Mutating an antibody Fv against a Cereibacter glyoxalase family protein

The surface this antibody covered on its target, a glyoxalase family protein from Cereibacter, consisted mostly of two helical stretches and some nearby loop. Small alanines lay there among long, charged side chains, many of them arginines, so the binder faced both shallow nonpolar patches and exposed charges.

Target sequence: MIDQCSLHVTDLERSRCFYDAALGRLGIPTGRAARSGVHWVGDGVEAFSINEIRSGRNARQVREAHLAFVARSRPAVDAFHAAALRAGGRNDREPGLRPEYHPNYYAALVLDPDGHRIEAVCHTPD

Starting Fv: VH: QVQLQESGPGLVAPSQSLSITCTVSGFSPRNYVDNWVRQPPGKGLEWLGMIGRFGNTGYNSALKSRLSISKDNSKSQVFLKMNSLHTDDTARYYCARETDLIMDYWGQGTTVTVSS VL: DIVLTQSPASLSASVGETVTITCRASGNVRDLLAWYQQKQGKSPQLLVYYADELADGVPSRFSGSGSGTQYSLKINSLQPDDFGSYYCQHAYLPLTFGGGTKLEIK

Predicted starting complex, target first:
Amino acid sequence: MIDQCSLHVTDLERSRCFYDAALGRLGIPTGRAARSGVHWVGDGVEAFSINEIRSGRNARQVREAHLAFVARSRPAVDAFHAAALRAGGRNDREPGLRPEYHPNYYAALVLDPDGHRIEAVCHTPD
Amino acid sequence: QVQLQESGPGLVAPSQSLSITCTVSGFSPRNYVDNWVRQPPGKGLEWLGMIGRFGNTGYNSALKSRLSISKDNSKSQVFLKMNSLHTDDTARYYCARETDLIMDYWGQGTTVTVSS
Amino acid sequence: DIVLTQSPASLSASVGETVTITCRASGNVRDLLAWYQQKQGKSPQLLVYYADELADGVPSRFSGSGSGTQYSLKINSLQPDDFGSYYCQHAYLPLTFGGGTKLEIK
């Protein structure tokens, strides 16, 4: 369905450290530098990346995005949330069930250093 | 071999400042979170603060107005500074490496006595 | 700030006995709880992380359990080397430790 997703960030190293910490708890390996930023491998493909926006008059603009990553377990969702907060993220929603979506929808949300909404979700019973 | 070594002043007068250096080897502070923990004589462990890979900091709520944590990645050193010392700041001070939310390697600690 | 309350504060037991130390959190710590052992005059050492995962090299007679606000460390078949102090710690900022449990051998 989605081939690639990329987010603009204002400080590449700050955001790399954030995503390494948060996505590492979902079993995603440390990001790899590439020509256009940093890339993470999901299920054998580099499906997620960040790119630094160039400094200038608009470098401070926050581009709100909402991206959800699959977690394989509820403990992984919990660890994702704690690691993201440790790495400079902000709480958006604590880990918990969202039965309004379906009975086993278990998710947490954080804001990355630029205000992007990053979610981890587990769909299976624990 | 991962090692952490604290180096501090030993004896400090009240109202002065404390500076402790954690020198690390077998890893770079660029790649890990580092924590500071203290233990007063005969008492439990008290978390003081952390510094992340990027340099973001977090501090013990009761102590944060007096604490500063910094690092020099090129020297493999992490620094703790505490201002306005009191006698109840007498403790053994540890630095610890954190991996995945856990403190997996600890230094030997250095004892600091705050006394007139 | 989350407060961790350990019980008991001290405990005496014989070699070969099984003991359990508890840690109660003032808020849900979502299994992000570690246990540390500190032997007399030594630095703390990690025993258990994520509530129930054993650190490398820790004997299987140690086990962690619990969820939410209630956690336990169990030591089966106590050995002479197991005495010392034990601390729980949660992973939310600001970090806090439990008050500790001193385990003494009879």

All the structures and outcomes described here were computed, by predicting each complex and assessing its interface, and none was measured. Binder residues carry H: for the heavy chain or L: for the light chain, and target residues have no prefix. Numbering runs sequentially along each chain and follows no antibody scheme.

1. The first candidate was H:D100R in CDR-H3, where the aspartate lay against the target's R25 and formed a salt bridge with it. Computed binding went down sharply, and the complex could not be modelled with confidence. The likely trouble was that a long, positive side chain now faced another arginine, turning attraction into repulsion.

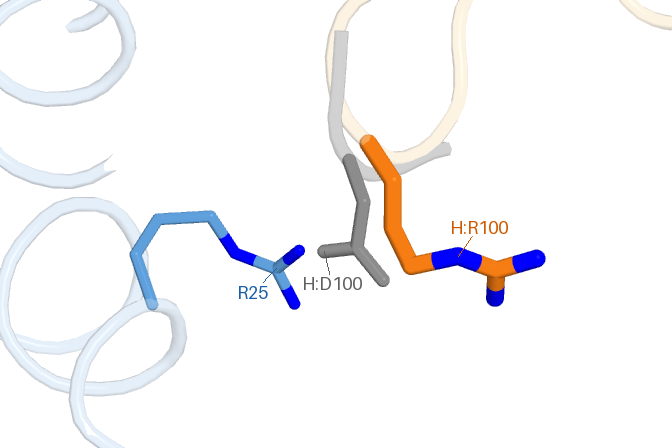
H:D100R is shown with R25, with the old side chain in gray, the new one in orange and the target in blue. Throughout, dashed lines are the polar contacts of just the one model drawn; the discussion ignores those that don't recur across predictions.

2. L:L32W replaced a CDR-L1 leucine that rested on A79. The modelled interaction got much weaker than that of the starting design. No reliable binding geometry emerged, but an alanine on a helix lets its partner approach closely, and tryptophan's double ring may have been too large for the space.

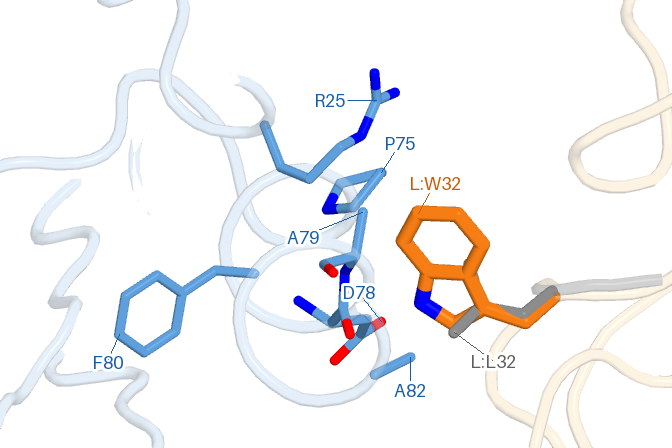
L:L32W is laid onto the earlier design's pose, near R25, P75, D78, A79, F80 and A82.

3. In CDR-L3, L:L93I exchanged a leucine in contact with R86 for its isomer. By the model, this candidate was far less likely to bind, and its position on the target was uncertain. Since size and hydrophobicity hardly changed, shape was the probable cause: isoleucine branches closer to the backbone and may not have fitted along the arginine as leucine did.

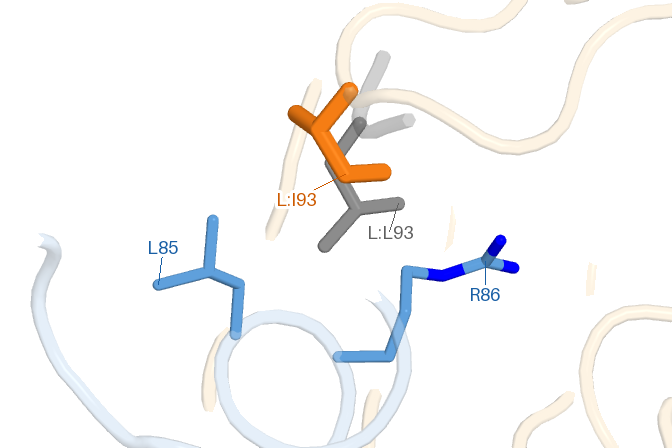
L:L93I is shown beside the target's L85 and R86.

4. H:R53V changed a CDR-H2 arginine that touched C17 and made a salt bridge with D20. Computed binding went down. Valine kept the contact with C17 but could not pair with D20, which suggests that nonpolar contact alone did not make up for the arginine's charge and reach.

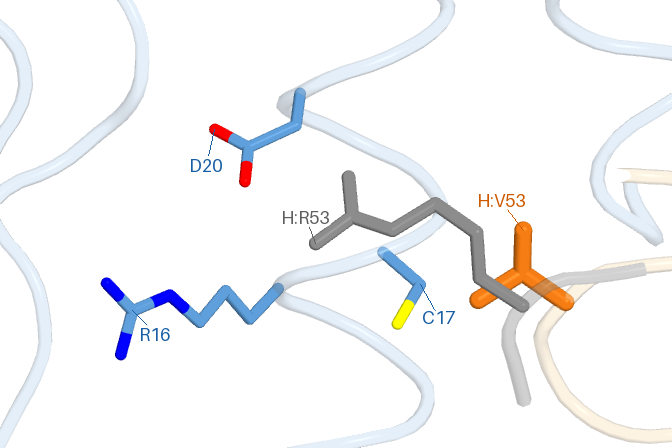
H:R53V appears with R16, C17 and D20 of the target.

5. Also in CDR-H2, H:N56S shortened an asparagine that hydrogen-bonded to the backbone of R86. The modelled interaction got weaker, and the new contacts could not be assigned reliably. Serine can form hydrogen bonds too, but its hydroxyl may have fallen short of the target's backbone.

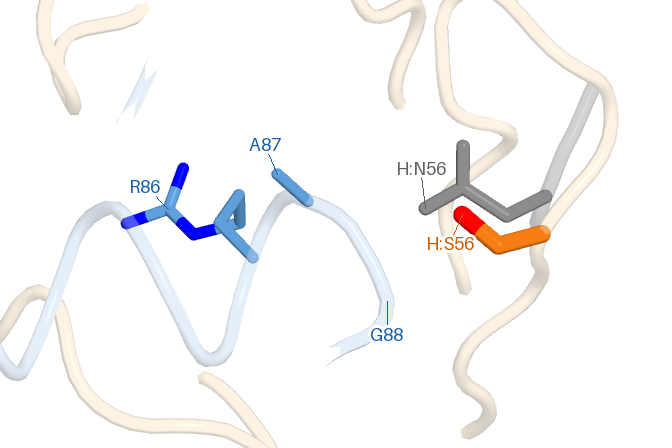
H:N56S is shown with the target's R86, A87 and G88.

6. H:F54K/L:A91Y altered both chains. The CDR-H2 phenylalanine had lain across E13, R14 and C17, while the CDR-L3 alanine hydrogen-bonded to R86 through its own backbone. Computed binding fell steeply, leaving no trustworthy arrangement to inspect. Lysine may have been a poor substitute for a flat ring beside R14, or tyrosine may have crowded R86, but the two effects could not be separated.

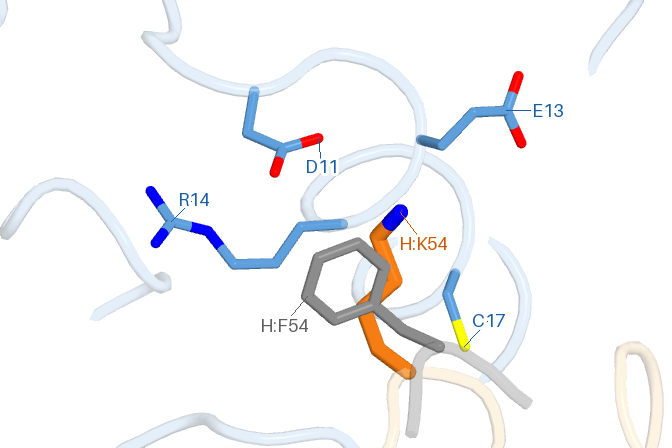
H:F54K is drawn among D11, E13, R14 and C17.

7. H:F54L changed only the phenylalanine that covered E13, R14 and C17, keeping the position hydrophobic. The model rated this candidate much less likely to bind and could not place it securely. Hydrophobicity was apparently insufficient, perhaps because it took a broad aromatic face to span those three helix residues.

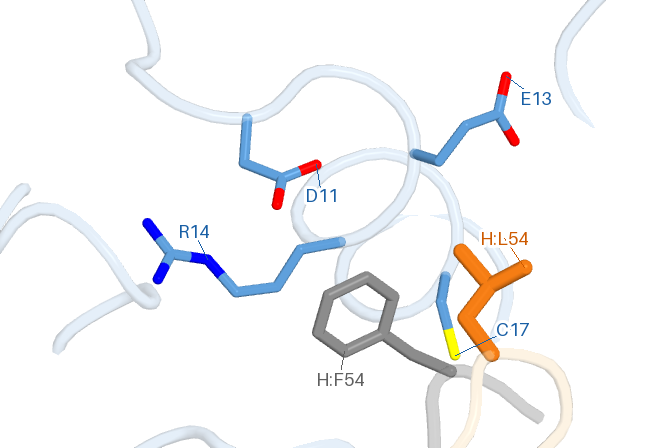
H:F54L is shown against the target's D11, E13, R14 and C17.

8. L:R30Y replaced a CDR-L1 arginine that touched D78 and P95, formed a salt bridge with E94 and hydrogen-bonded to the backbone of P95. The modelled interaction became far weaker. The tyrosine's contacts were unresolved, but a rigid, neutral ring probably suited this acidic neighborhood less well than a flexible, positive side chain.

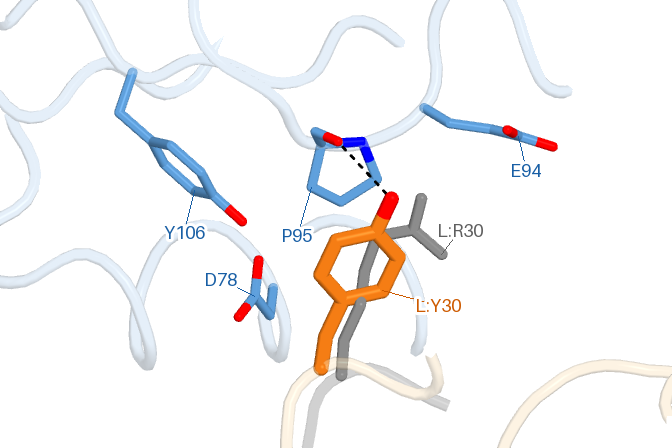
L:R30Y appears with D78, E94, P95 and Y106.

9. H:R53F/L:R30I made two arginines hydrophobic, the heavy-chain one that met C17 and D20 and the light-chain one that met D78, E94 and P95. Computed binding dropped a long way, with no dependable structure for the complex. Removing two partners for acidic residues was a plausible cause, although the share of each mutation remained unknown.

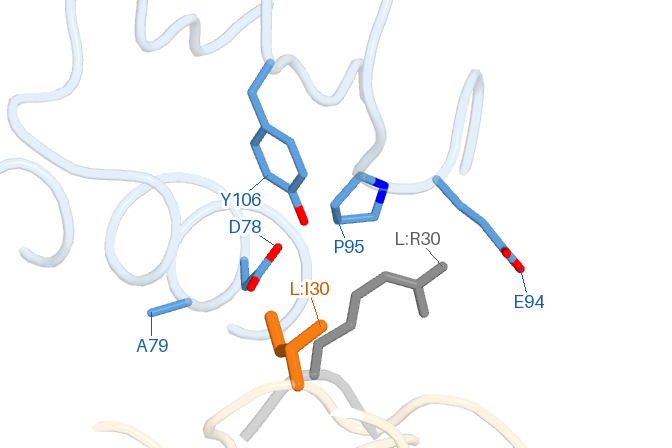
L:R30I is superimposed on the earlier design's pose, with D78, A79, E94, P95 and Y106.

10. L:L93R put a charged residue in place of the leucine lying against R86. This candidate was far less likely to bind, by the model, and its orientation was uncertain. Repulsion from R86 may have contributed. Taken with the isoleucine result, however, it suggested that the site also depended on leucine's particular shape.

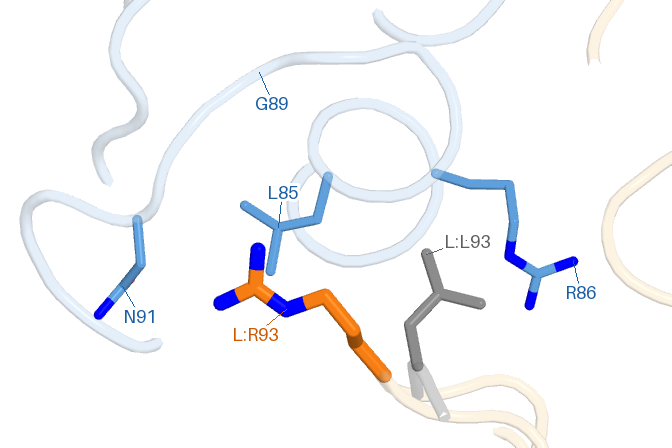
L:L93R is laid onto the earlier design's pose, beside L85, R86, G89 and N91.

11. H:N56L swapped the asparagine bonded to the R86 backbone for a nonpolar residue of similar size. The modelled interaction weakened greatly, and no firm contacts could be read. Leucine's side chain cannot hydrogen-bond at all, which may explain why it cost more than serine had. The starting Fv was still the best design so far.

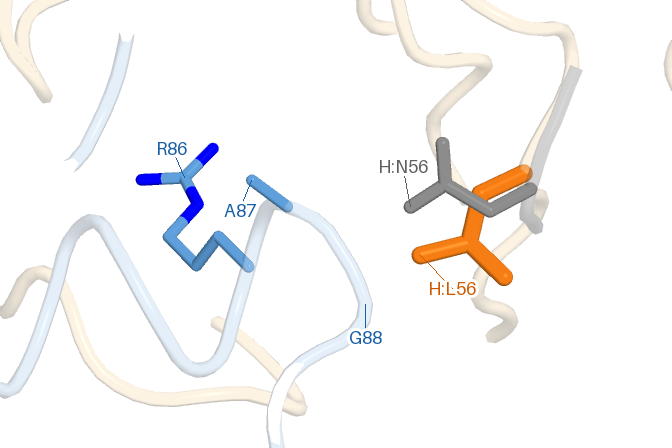
H:N56L is drawn next to R86, A87 and G88.

12. H:G58N added a side chain at a CDR-H2 glycine that had no consistent contact with the target. Computed binding went up, and this became the best design so far. The asparagine made no lasting contact either, so the contacts did not explain the gain. One possibility is that replacing a flexible glycine steadied the loop.

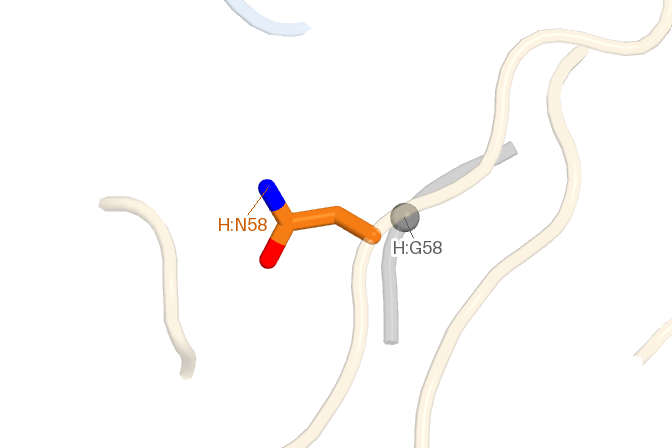
H:G58N is shown with no target residue close enough to be drawn.

13. With H:G58N carried forward, H:L101V/L:R30M changed the CDR-H3 leucine resting on A82 and R86, along with the arginine engaging D78, E94 and P95. Computed binding went far down relative to the best design so far, and the model found no convincing placement. Valine has less reach than leucine, and methionine lacks arginine's charge and hydrogen-bond donors, so either or both could have been responsible.

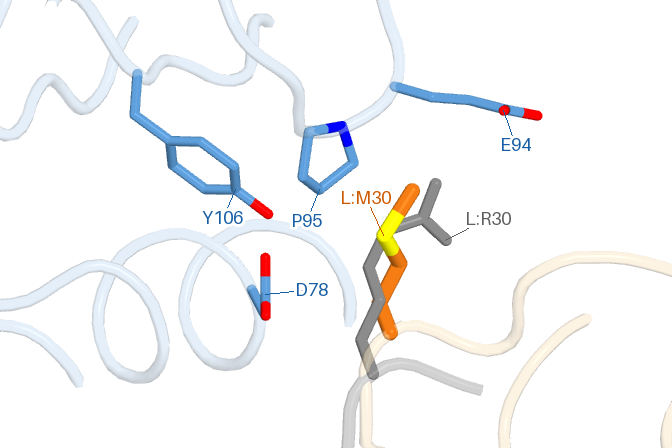
L:R30M is shown with the target's D78, E94, P95 and Y106.

14. L:A91L, also made on the H:G58N design, enlarged the alanine whose backbone hydrogen-bonded to R86. The modelled interaction got stronger, and the mutation was kept. Leucine preserved the backbone bond, while contacts shifted elsewhere. H:R30 gained a salt bridge with E13, though it also approached the like charge of R16, and H:N31 met A21. Meanwhile H:M50 lost contact with R86, and L:R30 lost its salt bridge with E94. The larger side chain may therefore have helped indirectly, by changing how the Fv sat on the target.

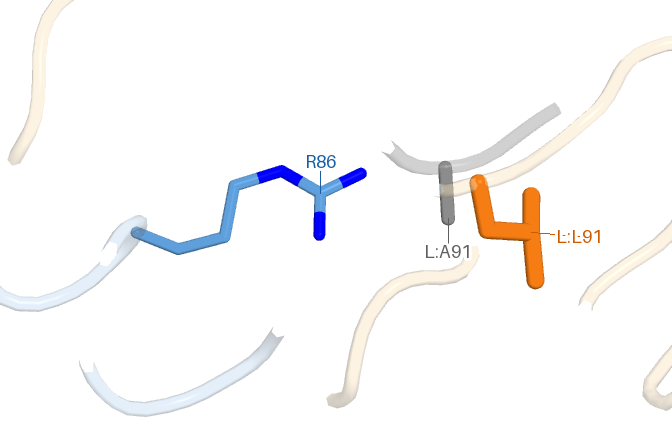
L:A91L appears beside the target's R86.

15. H:D100N/L:Y92A changed two residues that, in the best design so far, only grazed the target: the aspartate at R25 and the tyrosine at A82. By the model, the candidate was more likely to bind, and both mutations were retained. H:N100 settled against R25, while L:A92 just brushed A82 and R86. L:R30 picked up contacts with P75 and with R74, despite the latter's positive charge, and H:N31 left A21. A neutral amide was evidently acceptable beside R25, and removing the tyrosine ring may have let the light chain shift, but neither mutation was tested alone.

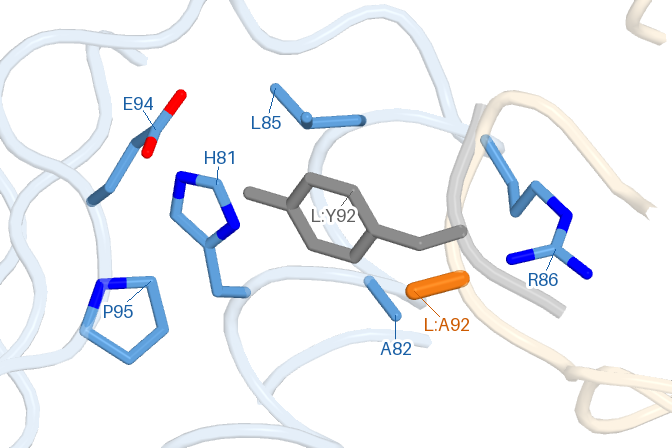
L:Y92A is shown with H81, A82, L85, R86, E94 and P95.

The best design overall carried H:G58N/H:D100N/L:A91L/L:Y92A. Its modelled interaction was much stronger than that of the starting Fv, and its interface was predicted with confidence.

Final Fv: VH: QVQLQESGPGLVAPSQSLSITCTVSGFSPRNYVDNWVRQPPGKGLEWLGMIGRFGNTNYNSALKSRLSISKDNSKSQVFLKMNSLHTDDTARYYCARETNLIMDYWGQGTTVTVSS VL: DIVLTQSPASLSASVGETVTITCRASGNVRDLLAWYQQKQGKSPQLLVYYADELADGVPSRFSGSGSGTQYSLKINSLQPDDFGSYYCQHLALPLTFGGGTKLEIK

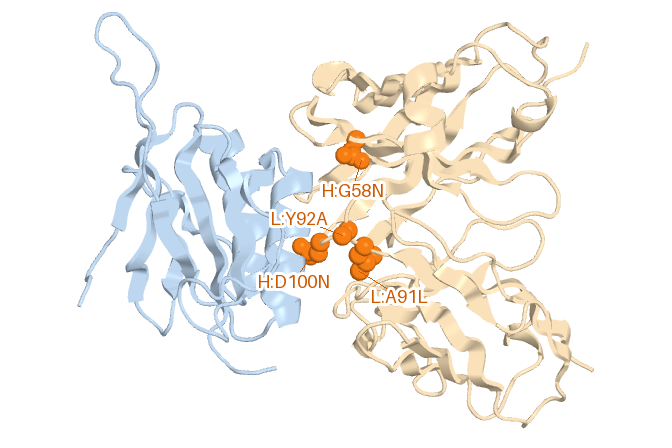
The whole final complex is shown with the target in pale blue, the binder in pale orange and the side chains that differ from the start as orange spheres.

Above all, the predictions favored a binder that surrounded R86. In the final model, H:E98 supplied a salt bridge, L:L91 offered a backbone hydrogen bond, and H:V33, H:L101 and L:L93 provided nonpolar contact, with H:L101 also covering A82 and A83. H:N56 hydrogen-bonded to the backbone of L85 and R86. Among the residues tried, the preferences were asparagine at H:56 and leucine at L:91 and L:93, along with asparagine over glycine at the non-contacting H:58.

Around that center, the predictions favored an aromatic ring at H:54 over E13, R14 and C17, a medium-sized hydrophobic residue at L:32 against A79, and arginines at H:53 and L:30. Those arginines changed partners along the way, with H:R53 ending up paired with E13 and L:R30 touching D78 and hydrogen-bonding to Y106, so their reach and polarity probably mattered more than any one salt bridge. R25 was met by a hydrogen bond from L:Y50 and a compact polar residue at H:100. By the model, the things to avoid were an arginine directly facing R25 or R86, a bulky ring at L:32, the loss of the favored arginines, and even conservative-looking swaps such as L:L93I and H:F54L.